# Reading a Binder Interface, Mutation by Mutation

The most distinctive feature of this site is a lysine on a helix, held between two leucines. A binder residue that settles here meets greasy surface and positive charge at once. The target is scyllo-inositol 2-dehydrogenase (NADP(+)) from bacteria, an enzyme that handles an inositol sugar alcohol.

Target sequence: MSKITEVGLVGYGMAGQAFHAPIISSVNGLNLKTVVERREQKAKDRYPWVSSVKSVEELLADPEIELVVIATPNATHFDYARLALEAGKHVVVDKPFTATSAEAKTLIKLAQEKNCLLSVFQNRRWDGDFQTVRQVIEQGLLGRVVEVEVHYDRYINYLRPHTWKEEENPGAGIVFDLGSHLIDQAQVLFGLPKSVTADIRRQREDSQIDDAFELILNFEKGIKVTLKAGMLVREKGPHFIVHGTKGSFVKYGLDPQEAALKLGLMPNDDPLWGQEPTEDWGVLNTEVNGLHYIGKVETIRGDYRAYYENISAALSQGIKLAVKPEEALNTIRIIELALESQKQQRTLTYSAE

Starting binder sequence: MFITPEEFAQYEVELLQPKLVFQIDGKEVTVTTPEQLHELVKAGKVTVIEADEDTKDENGEELIFWYVVDQKGEDSLVKVEPKAN

Backbone model:
Amino acid sequence: MSKITEVGLVGYGMAGQAFHAPIISSVNGLNLKTVVERREQKAKDRYPWVSSVKSVEELLADPEIELVVIATPNATHFDYARLALEAGKHVVVDKPFTATSAEAKTLIKLAQEKNCLLSVFQNRRWDGDFQTVRQVIEQGLLGRVVEVEVHYDRYINYLRPHTWKEEENPGAGIVFDLGSHLIDQAQVLFGLPKSVTADIRRQREDSQIDDAFELILNFEKGIKVTLKAGMLVREKGPHFIVHGTKGSFVKYGLDPQEAALKLGLMPNDDPLWGQEPTEDWGVLNTEVNGLHYIGKVETIRGDYRAYYENISAALSQGIKLAVKPEEALNTIRIIELALESQKQQRTLTYSAE
Amino acid sequence: MFITPEEFAQYEVELLQPKLVFQIDGKEVTVTTPEQLHELVKAGKVTVIEADEDTKDENGEELIFWYVVDQKGEDSLVKVEPKAN
């Protein structure tokens, strides 16, 4: 039985406006029904059929709403997700999942008790560059992978005024904001690390949050993953660097979907959605069946619709959930361990409990 | 909400730092005046998105902030006020 899932979106800031609403509205099987907007009723300008309400409680009282998407500031994720699960609604939470692993465990247990779907919007699993790196690794093109380095380089040399992102609160800082993506990608590639070494710091004058990090995740079989982000990186390096026993893959540039969405472009209006320019294609330097190969690899076209297509299929057809909340819990645990590693100034062992 | 270039033109804009740095057509472009920002928005080179922040000044008057977004998706905040009729 194919049926349309009725969706309520909590929060119509940047994440709701640029990511969740346009992606949900581009997916067959989902209907964006209601949006929580606290000030103005602006969702109707793009989605004339949508109802606007002033509170999450009002949205949750609607028995027709089946799936609730939480796209509000980080500090609100736990409470809104809990309320939605308690109301018997399926839930998608924007990253990061929660401010603490204890909160994540509570939500997972509650979702199980309520027989509700719970997932986290780890959209960067469908970044084209990440999917290309994943294929290069999984096809064995580099032999046994030994090192991976992933950078998220930004240049913002001032404190952004009037934003919760610069304020010290639970789940604040760049290790939650950007690290949640990078750690999730490392988890997809290699599973859980054995240990974490972290350097997490404040580099901008008077910053109230961490604005730079370097995490070293050590995995089985000697695989080392370095995850790095900073806000004082004006000359950007490669996004992905992968070394294996037979070769290397190096890729510059970020997936184009976020920029396109922030420009107001809709996935369904572009048959070439997710296509990268040729200059951003990665370089593969390796040995294939005894032949030395150096060349570019066309980047897979990323597609964030695939996340919500999976949510729709999981709800209507029982298809396996692509982003499990336990994986997001693991990401939060790794963030917590990284913060402790920086505090203790040493490598710490990761233990899944 | 996305703000059209026509709507943006109806607002006075205050930059919240001495300069904004954008990536425009593969080059770094520095913006130091509201007029430069208005020209980039009118030309379709910078996109404007409504910010959903609760803000008031010391007198309780509502402050309106919008994101200005370059072609690479980097956003910055500006303060706006409707122009007088």

That lysine is K262, between L261 and L263. Nearby are M14 and Q17 on another helix, the arginines R38 and R39 on a loop, and a patch around Y158, P161 and H162. The starting binder reaches K262 with F2, I49, V69, G73 and D75.

Nothing here was measured: the structures are modelled, and each mutation's effect is inferred from how a structure prediction model rates the interface. Each design below is compared with the working design, the best one so far.

## E50→T

E50 sits on the binder's fourth strand. Its backbone hydrogen-bonds to target Q17 and its side chain lies along K42, but it is also close to E40, another negative charge.

For the E50→T variant, the predicted binding affinity improves, and T50 joins the working design. T50 keeps the backbone bond and the K42 contact, and adds a side-chain hydrogen bond to Q17. Relief from the repulsion with E40 probably helps.

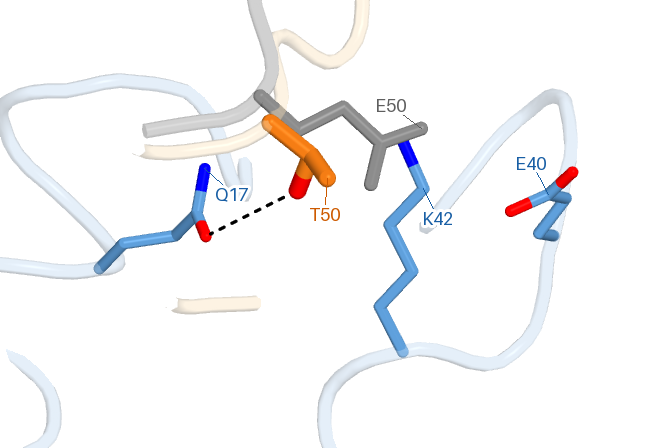
Close-up of E50→T beside target Q17, E40 and K42, with the old side chain gray, the new one orange and the target's residues blue. Each close-up shows one of several predicted models, with close polar atoms joined by dashes; a bond that most other predictions lack is treated as absent in the text.

## F2→Y, I49→M, K72→E

Three mutations arrive together. F2, in the N-terminal loop, rests against R46, K262, L263 and G264. I49 on strand 4 covers M14 and K262, and K72, in a loop, only grazes A259.

Scored against the working design, this variant is judged much worse in predicted binding, so it is set aside. The model finds no reliable placement for any of the three new residues. The contacts therefore can't explain the drop, or say which mutation is to blame.

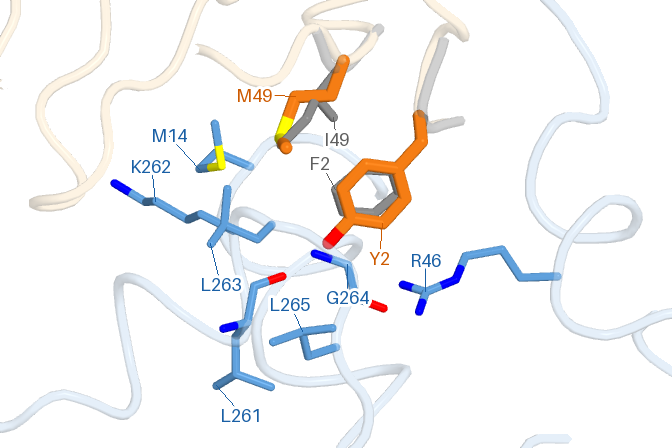
F2→Y and I49→M, laid onto the earlier design's pose, near target M14, R46, K262 and L263.

## E53→T, D54→E, I64→A

These loop residues all lie near the target's arginines. E53 makes a backbone hydrogen bond to R39, D54 lightly touches R38 and R39, and I64 brushes R39.

Against the target, this variant is predicted to perform on par with the working design, which stays unchanged. T53 keeps only a glancing contact with R39 and H162, and A64 has no steady contact, while E54 now lies against R39. Keeping a negative charge at 54, beside the arginines, may offset the losses.

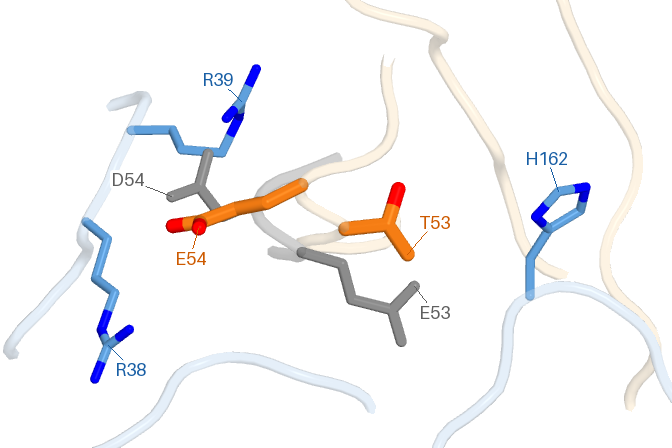
Close-up of E53→T and D54→E near target R38, R39 and H162.

## I49→M

Here I49→M is tried alone. I49 still covers M14 and K262.

Here's the takeaway for I49→M: binding is predicted to hold steady, and I49 stays in the working design. M49 keeps its contact with M14 but trades K262 for Q17. Both side chains are greasy and of similar size, which likely makes the swap easy to absorb.

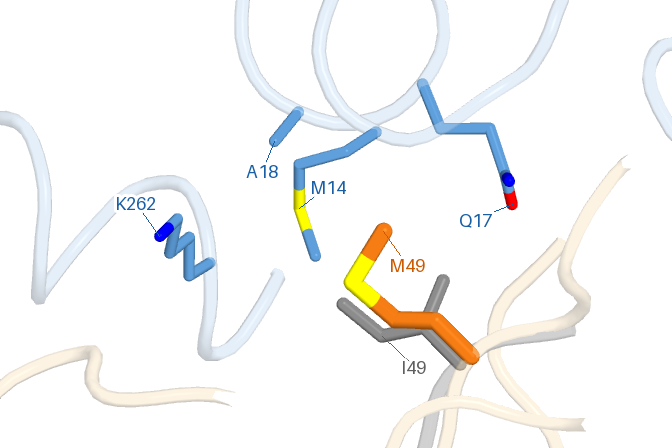
Close-up of I49→M near target M14, Q17, A18 and K262.

## Y67→V

Y67, on strand 5, lays its aromatic ring against M14.

The log entry for Y67→V would read: binder predicted to be far looser than the working design. The mutation is dropped. V67 still touches M14, but it is much smaller and has no ring, so it probably fills the space less well. D75 also loses its contact with M14, and L16 its contact with H162, while E74 gains a salt bridge with K236.

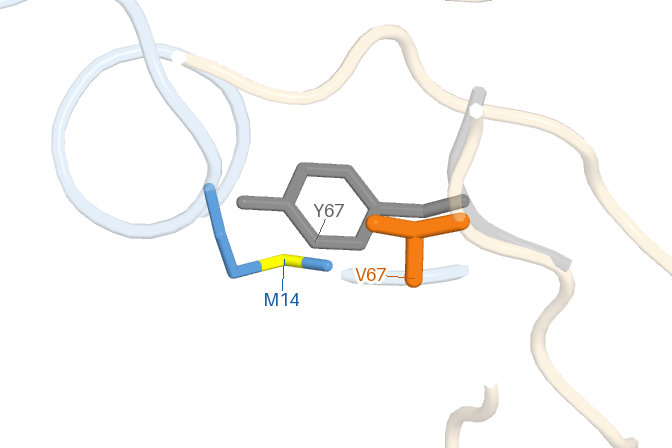
Close-up of Y67→V beside target M14.

## F2→Y, T47→V, D75→T

F2 still rests on R46, K262, L263 and G264. T47 on strand 4 sits against L263. D75 on strand 6 touches M14 and forms a salt bridge with K262.

For this triple variant, the predicted binding affinity improves, and all three mutations are carried forward. Y2 keeps every contact of F2, and its side chain adds hydrogen bonds to the backbone of L261, K262 and G264. V47 stays on L263, while T75 gives up the salt bridge and only grazes M14 and K262. The tyrosine's added hydroxyl is a likely contributor, though the three mutations were not separated.

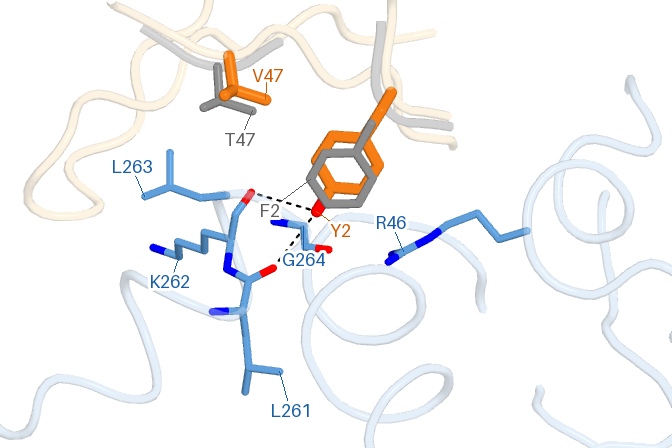
Close-up of F2→Y and T47→V near target R46, L261, K262, L263 and G264.

## Y2→F, T50→P, E62→L

Y2 holds the contacts just described. T50 makes its backbone hydrogen bond to Q17. E62, in a loop, lies on R38 and makes a backbone hydrogen bond to R39.

Scored against the working design, this variant is judged much worse in predicted binding and is not kept. F2 loses the side-chain hydrogen bonds and its contact with K262. P50 keeps the bond to Q17, but neighboring M1 loses its contacts with Q17 and K42. L62 still touches R39, without the negative charge that suits an arginine. Any of the three could contribute.

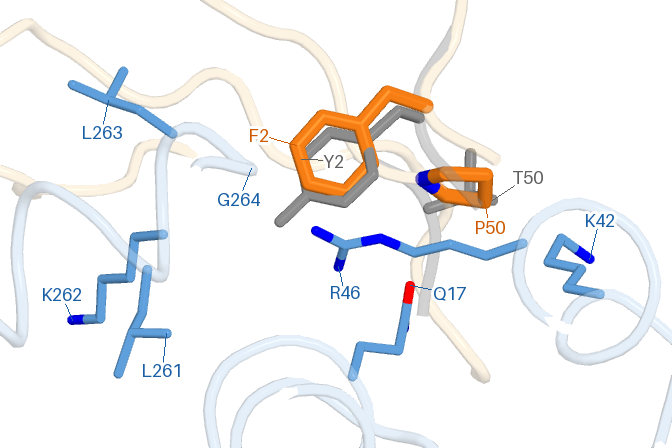
Close-up of Y2→F and T50→P near target Q17, K42, R46, K262 and L263.

## S76→V

S76, on strand 6, lightly touches Y158.

Against the target, the S76→V variant is predicted to perform on par with the working design, so S76 stays. V76 touches Y158 just as lightly. With so little contact at stake, exchanging a polar side chain for a greasy one probably matters little.

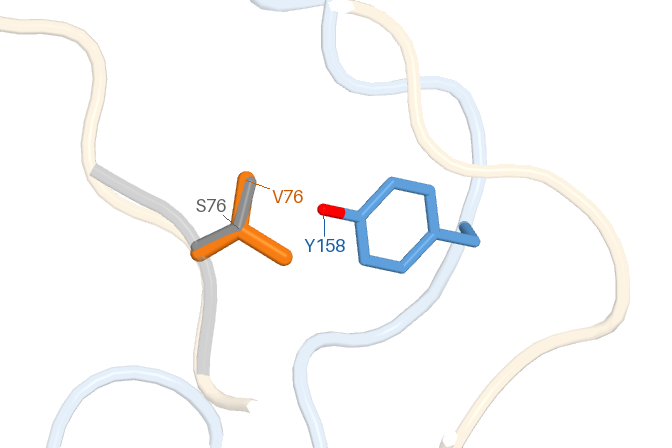
Close-up of S76→V beside target Y158.

## A51→R

A51, on strand 4, is a small residue resting against G13.

Here's the takeaway for A51→R: binding is predicted to deteriorate sharply, and A51 stays. The model can't place R51 with confidence, so no new contact can be read. A positive charge with no evident partner is a plausible problem here.

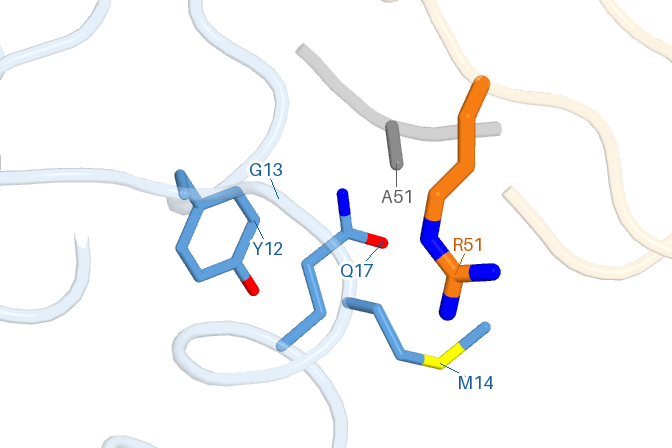
Close-up of A51→R near target Y12, G13, M14 and Q17.

## A51→F, L63→V, F65→I

A51 again starts against G13. L63, in a loop, just touches R39, and F65 on strand 5 covers H162.

The log entry for this variant would read: binder predicted to be on par with the working design. None of the mutations is carried forward. F51 reaches G13, M14 and Q17, V63 has no steady contact, and I65 stays on H162. I49 loses its contact with M14. New contacts from the uncharged ring at 51 may balance such losses.

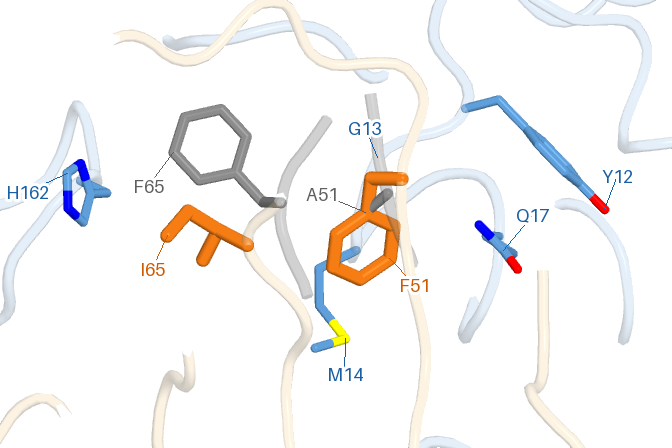
Close-up of A51→F and F65→I near target G13, M14, Q17 and H162.

## Q23→N, I49→M, T75→D

Q23, on strand 2, has no steady contact with the target. I49 now touches M14 and Q17, and T75 only grazes M14 and K262.

For this triple variant, the predicted binding affinity improves, and all three mutations enter the working design. N23 still touches nothing, and M49 keeps the contacts of I49. D75 regains its place on M14 and its salt bridge with K262. That pairing of opposite charges is the likeliest reason, though no single mutation was isolated.

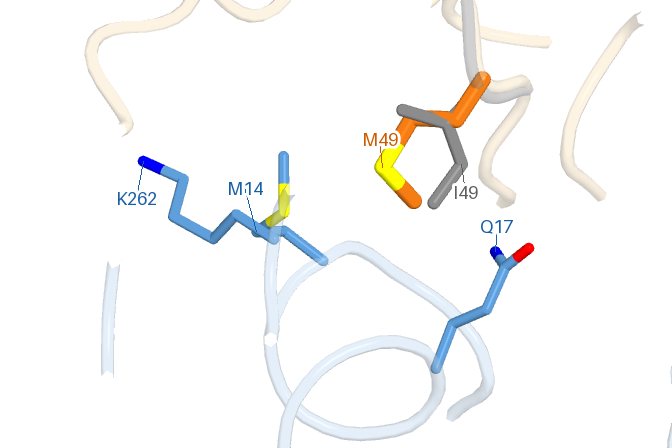
Close-up of I49→M near target M14, Q17 and K262.

## E28→W, D52→H, K72→F

E28, on strand 3, forms a salt bridge with R234. D52, in a loop, shares backbone hydrogen bonds with Y12 and G13, and its side chain bonds to the backbone of R38. K72 grazes A259.

Scored against the working design, this variant is judged much worse in predicted binding and is rejected. None of the new residues has a reliable placement. Losing two negative charges near arginines probably hurts, but the shares can't be divided.

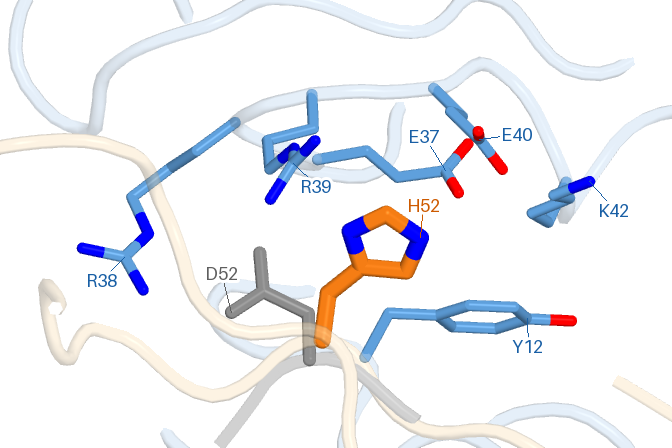
D52→H, laid onto the earlier design's pose, near target Y12, R38, R39 and K42.

## V69→I, D70→R, D75→E

V69, on strand 5, covers K262 and L263. Next to it, D70 brushes L263. D75 touches M14 and holds its salt bridge with K262.

Against the target, this variant is predicted to perform far worse than the working design, which stays as it was. The model again fails to place the new residues with confidence. One possible reason is the swap of a negative for a positive charge at 70, close to K262.

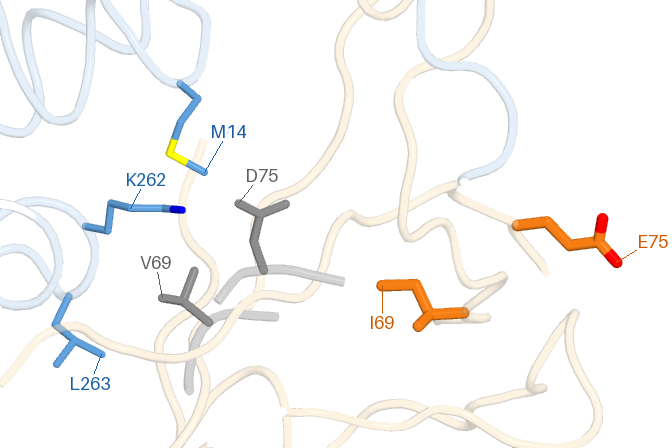
V69→I and D75→E, laid onto the earlier design's pose, near target M14, K262 and L263.

## K19→P, L63→E, K72→E

K19, in a loop, has no steady contact. L63 now sits against H162, and K72 grazes A259.

Here's the takeaway for this variant: binding is predicted to hold steady, and the working design is unchanged. P19 and E63 have no steady contact, and E72 only brushes K236 and A259. T50 gains contacts with Q17 and K42, while A51, D52 and E53 lose theirs with G13. These positions seem to carry little of the binding.

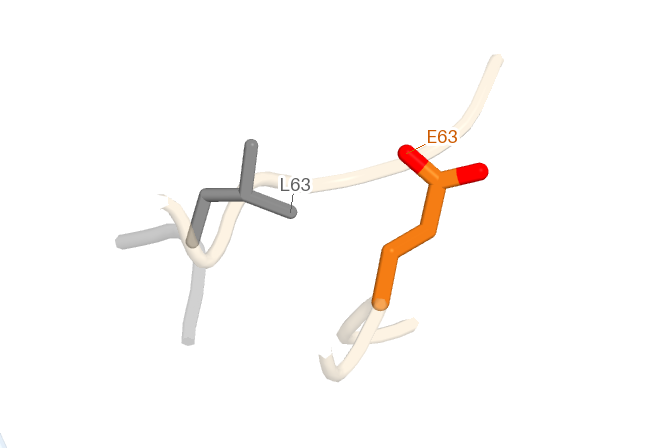
Close-up of L63→E, with the old binder laid onto the new pose and no target residue close enough to be drawn.

## Y2→H, F65→Y, Q71→E

Y2 rests on R46, K262, L263 and G264 and bonds to the backbone of L261, K262 and G264. F65 covers H162 and T163. Q71, in a loop, grazes A259 and L263.

The log entry for this variant would read: binder predicted to be looser than the working design. It is not kept. H2 holds on to L263, G264 and two of its hydrogen bonds, but loses R46. Y65 gains a side-chain bond to the backbone of H162 and loses T163, and E71 changes little. Histidine's smaller, more polar ring probably covers this patch less well.

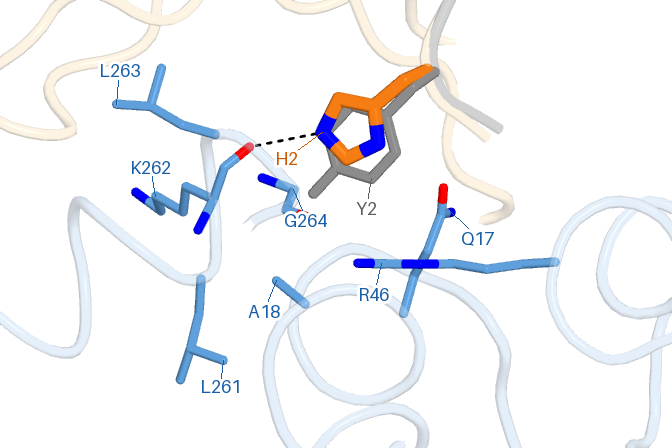
Close-up of Y2→H near target R46, L261, K262, L263 and G264.

## V69→I, D70→I, K72→E

V69 covers K262 and L263, D70 brushes L263, and K72 grazes A259.

For this triple variant, the predicted binding affinity declines sharply, and the working design stands. I69 keeps K262 but loses L263, I70 still brushes L263, and E72 has no steady contact. Losing the negative charge at 70, near K262, may matter, but the contacts don't settle it.

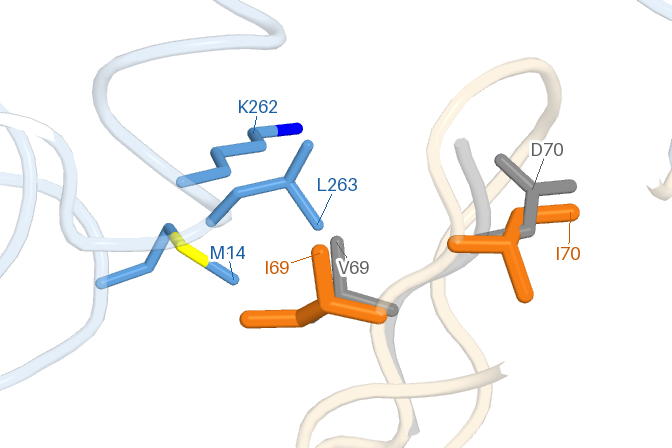
Close-up of V69→I and D70→I near target M14, K262 and L263.

## The overall best

The best design is the one that took in Q23→N, I49→M and T75→D. It differs from the start by F2→Y, Q23→N, T47→V, I49→M and E50→T, and its binding is predicted to be far better.

Final binder sequence: MYITPEEFAQYEVELLQPKLVFNIDGKEVTVTTPEQLHELVKAGKVVVMTADEDTKDENGEELIFWYVVDQKGEDSLVKVEPKAN

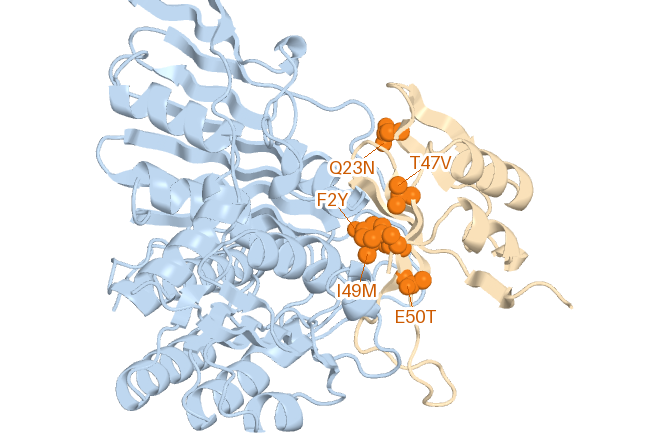
The whole final complex, with the target pale blue, the binder pale orange and the side chains that differ from the start shown as orange spheres.

## What this target wants from a binder

Around K262, the predictions favor an aromatic side chain with a hydroxyl at position 2: tyrosine covers the greasy patch and also bonds to the helix backbone. Phenylalanine and histidine there both appeared in weaker designs, though always with other mutations. Tyrosine itself was also part of one failed trio, so it guarantees nothing.

Aspartate at 75 suits K262 by charge, but threonine also appeared in an improved design. Be wary of changing V69 and D70 together; both attempts were predicted to fare far worse.

Near M14 and Q17, a greasy residue at 49 works, whether isoleucine or methionine. Keep the large aromatic at 67. At 50, a small polar threonine beats glutamate, which sits too near E40. At 51, avoid arginine; alanine fits, and phenylalanine seems tolerated.

Toward the arginines, negative side chains at 28, 52 and 62 look worth keeping, though none was tested alone. Positions 19, 63 and 76 appear forgiving, so they are safer places to vary.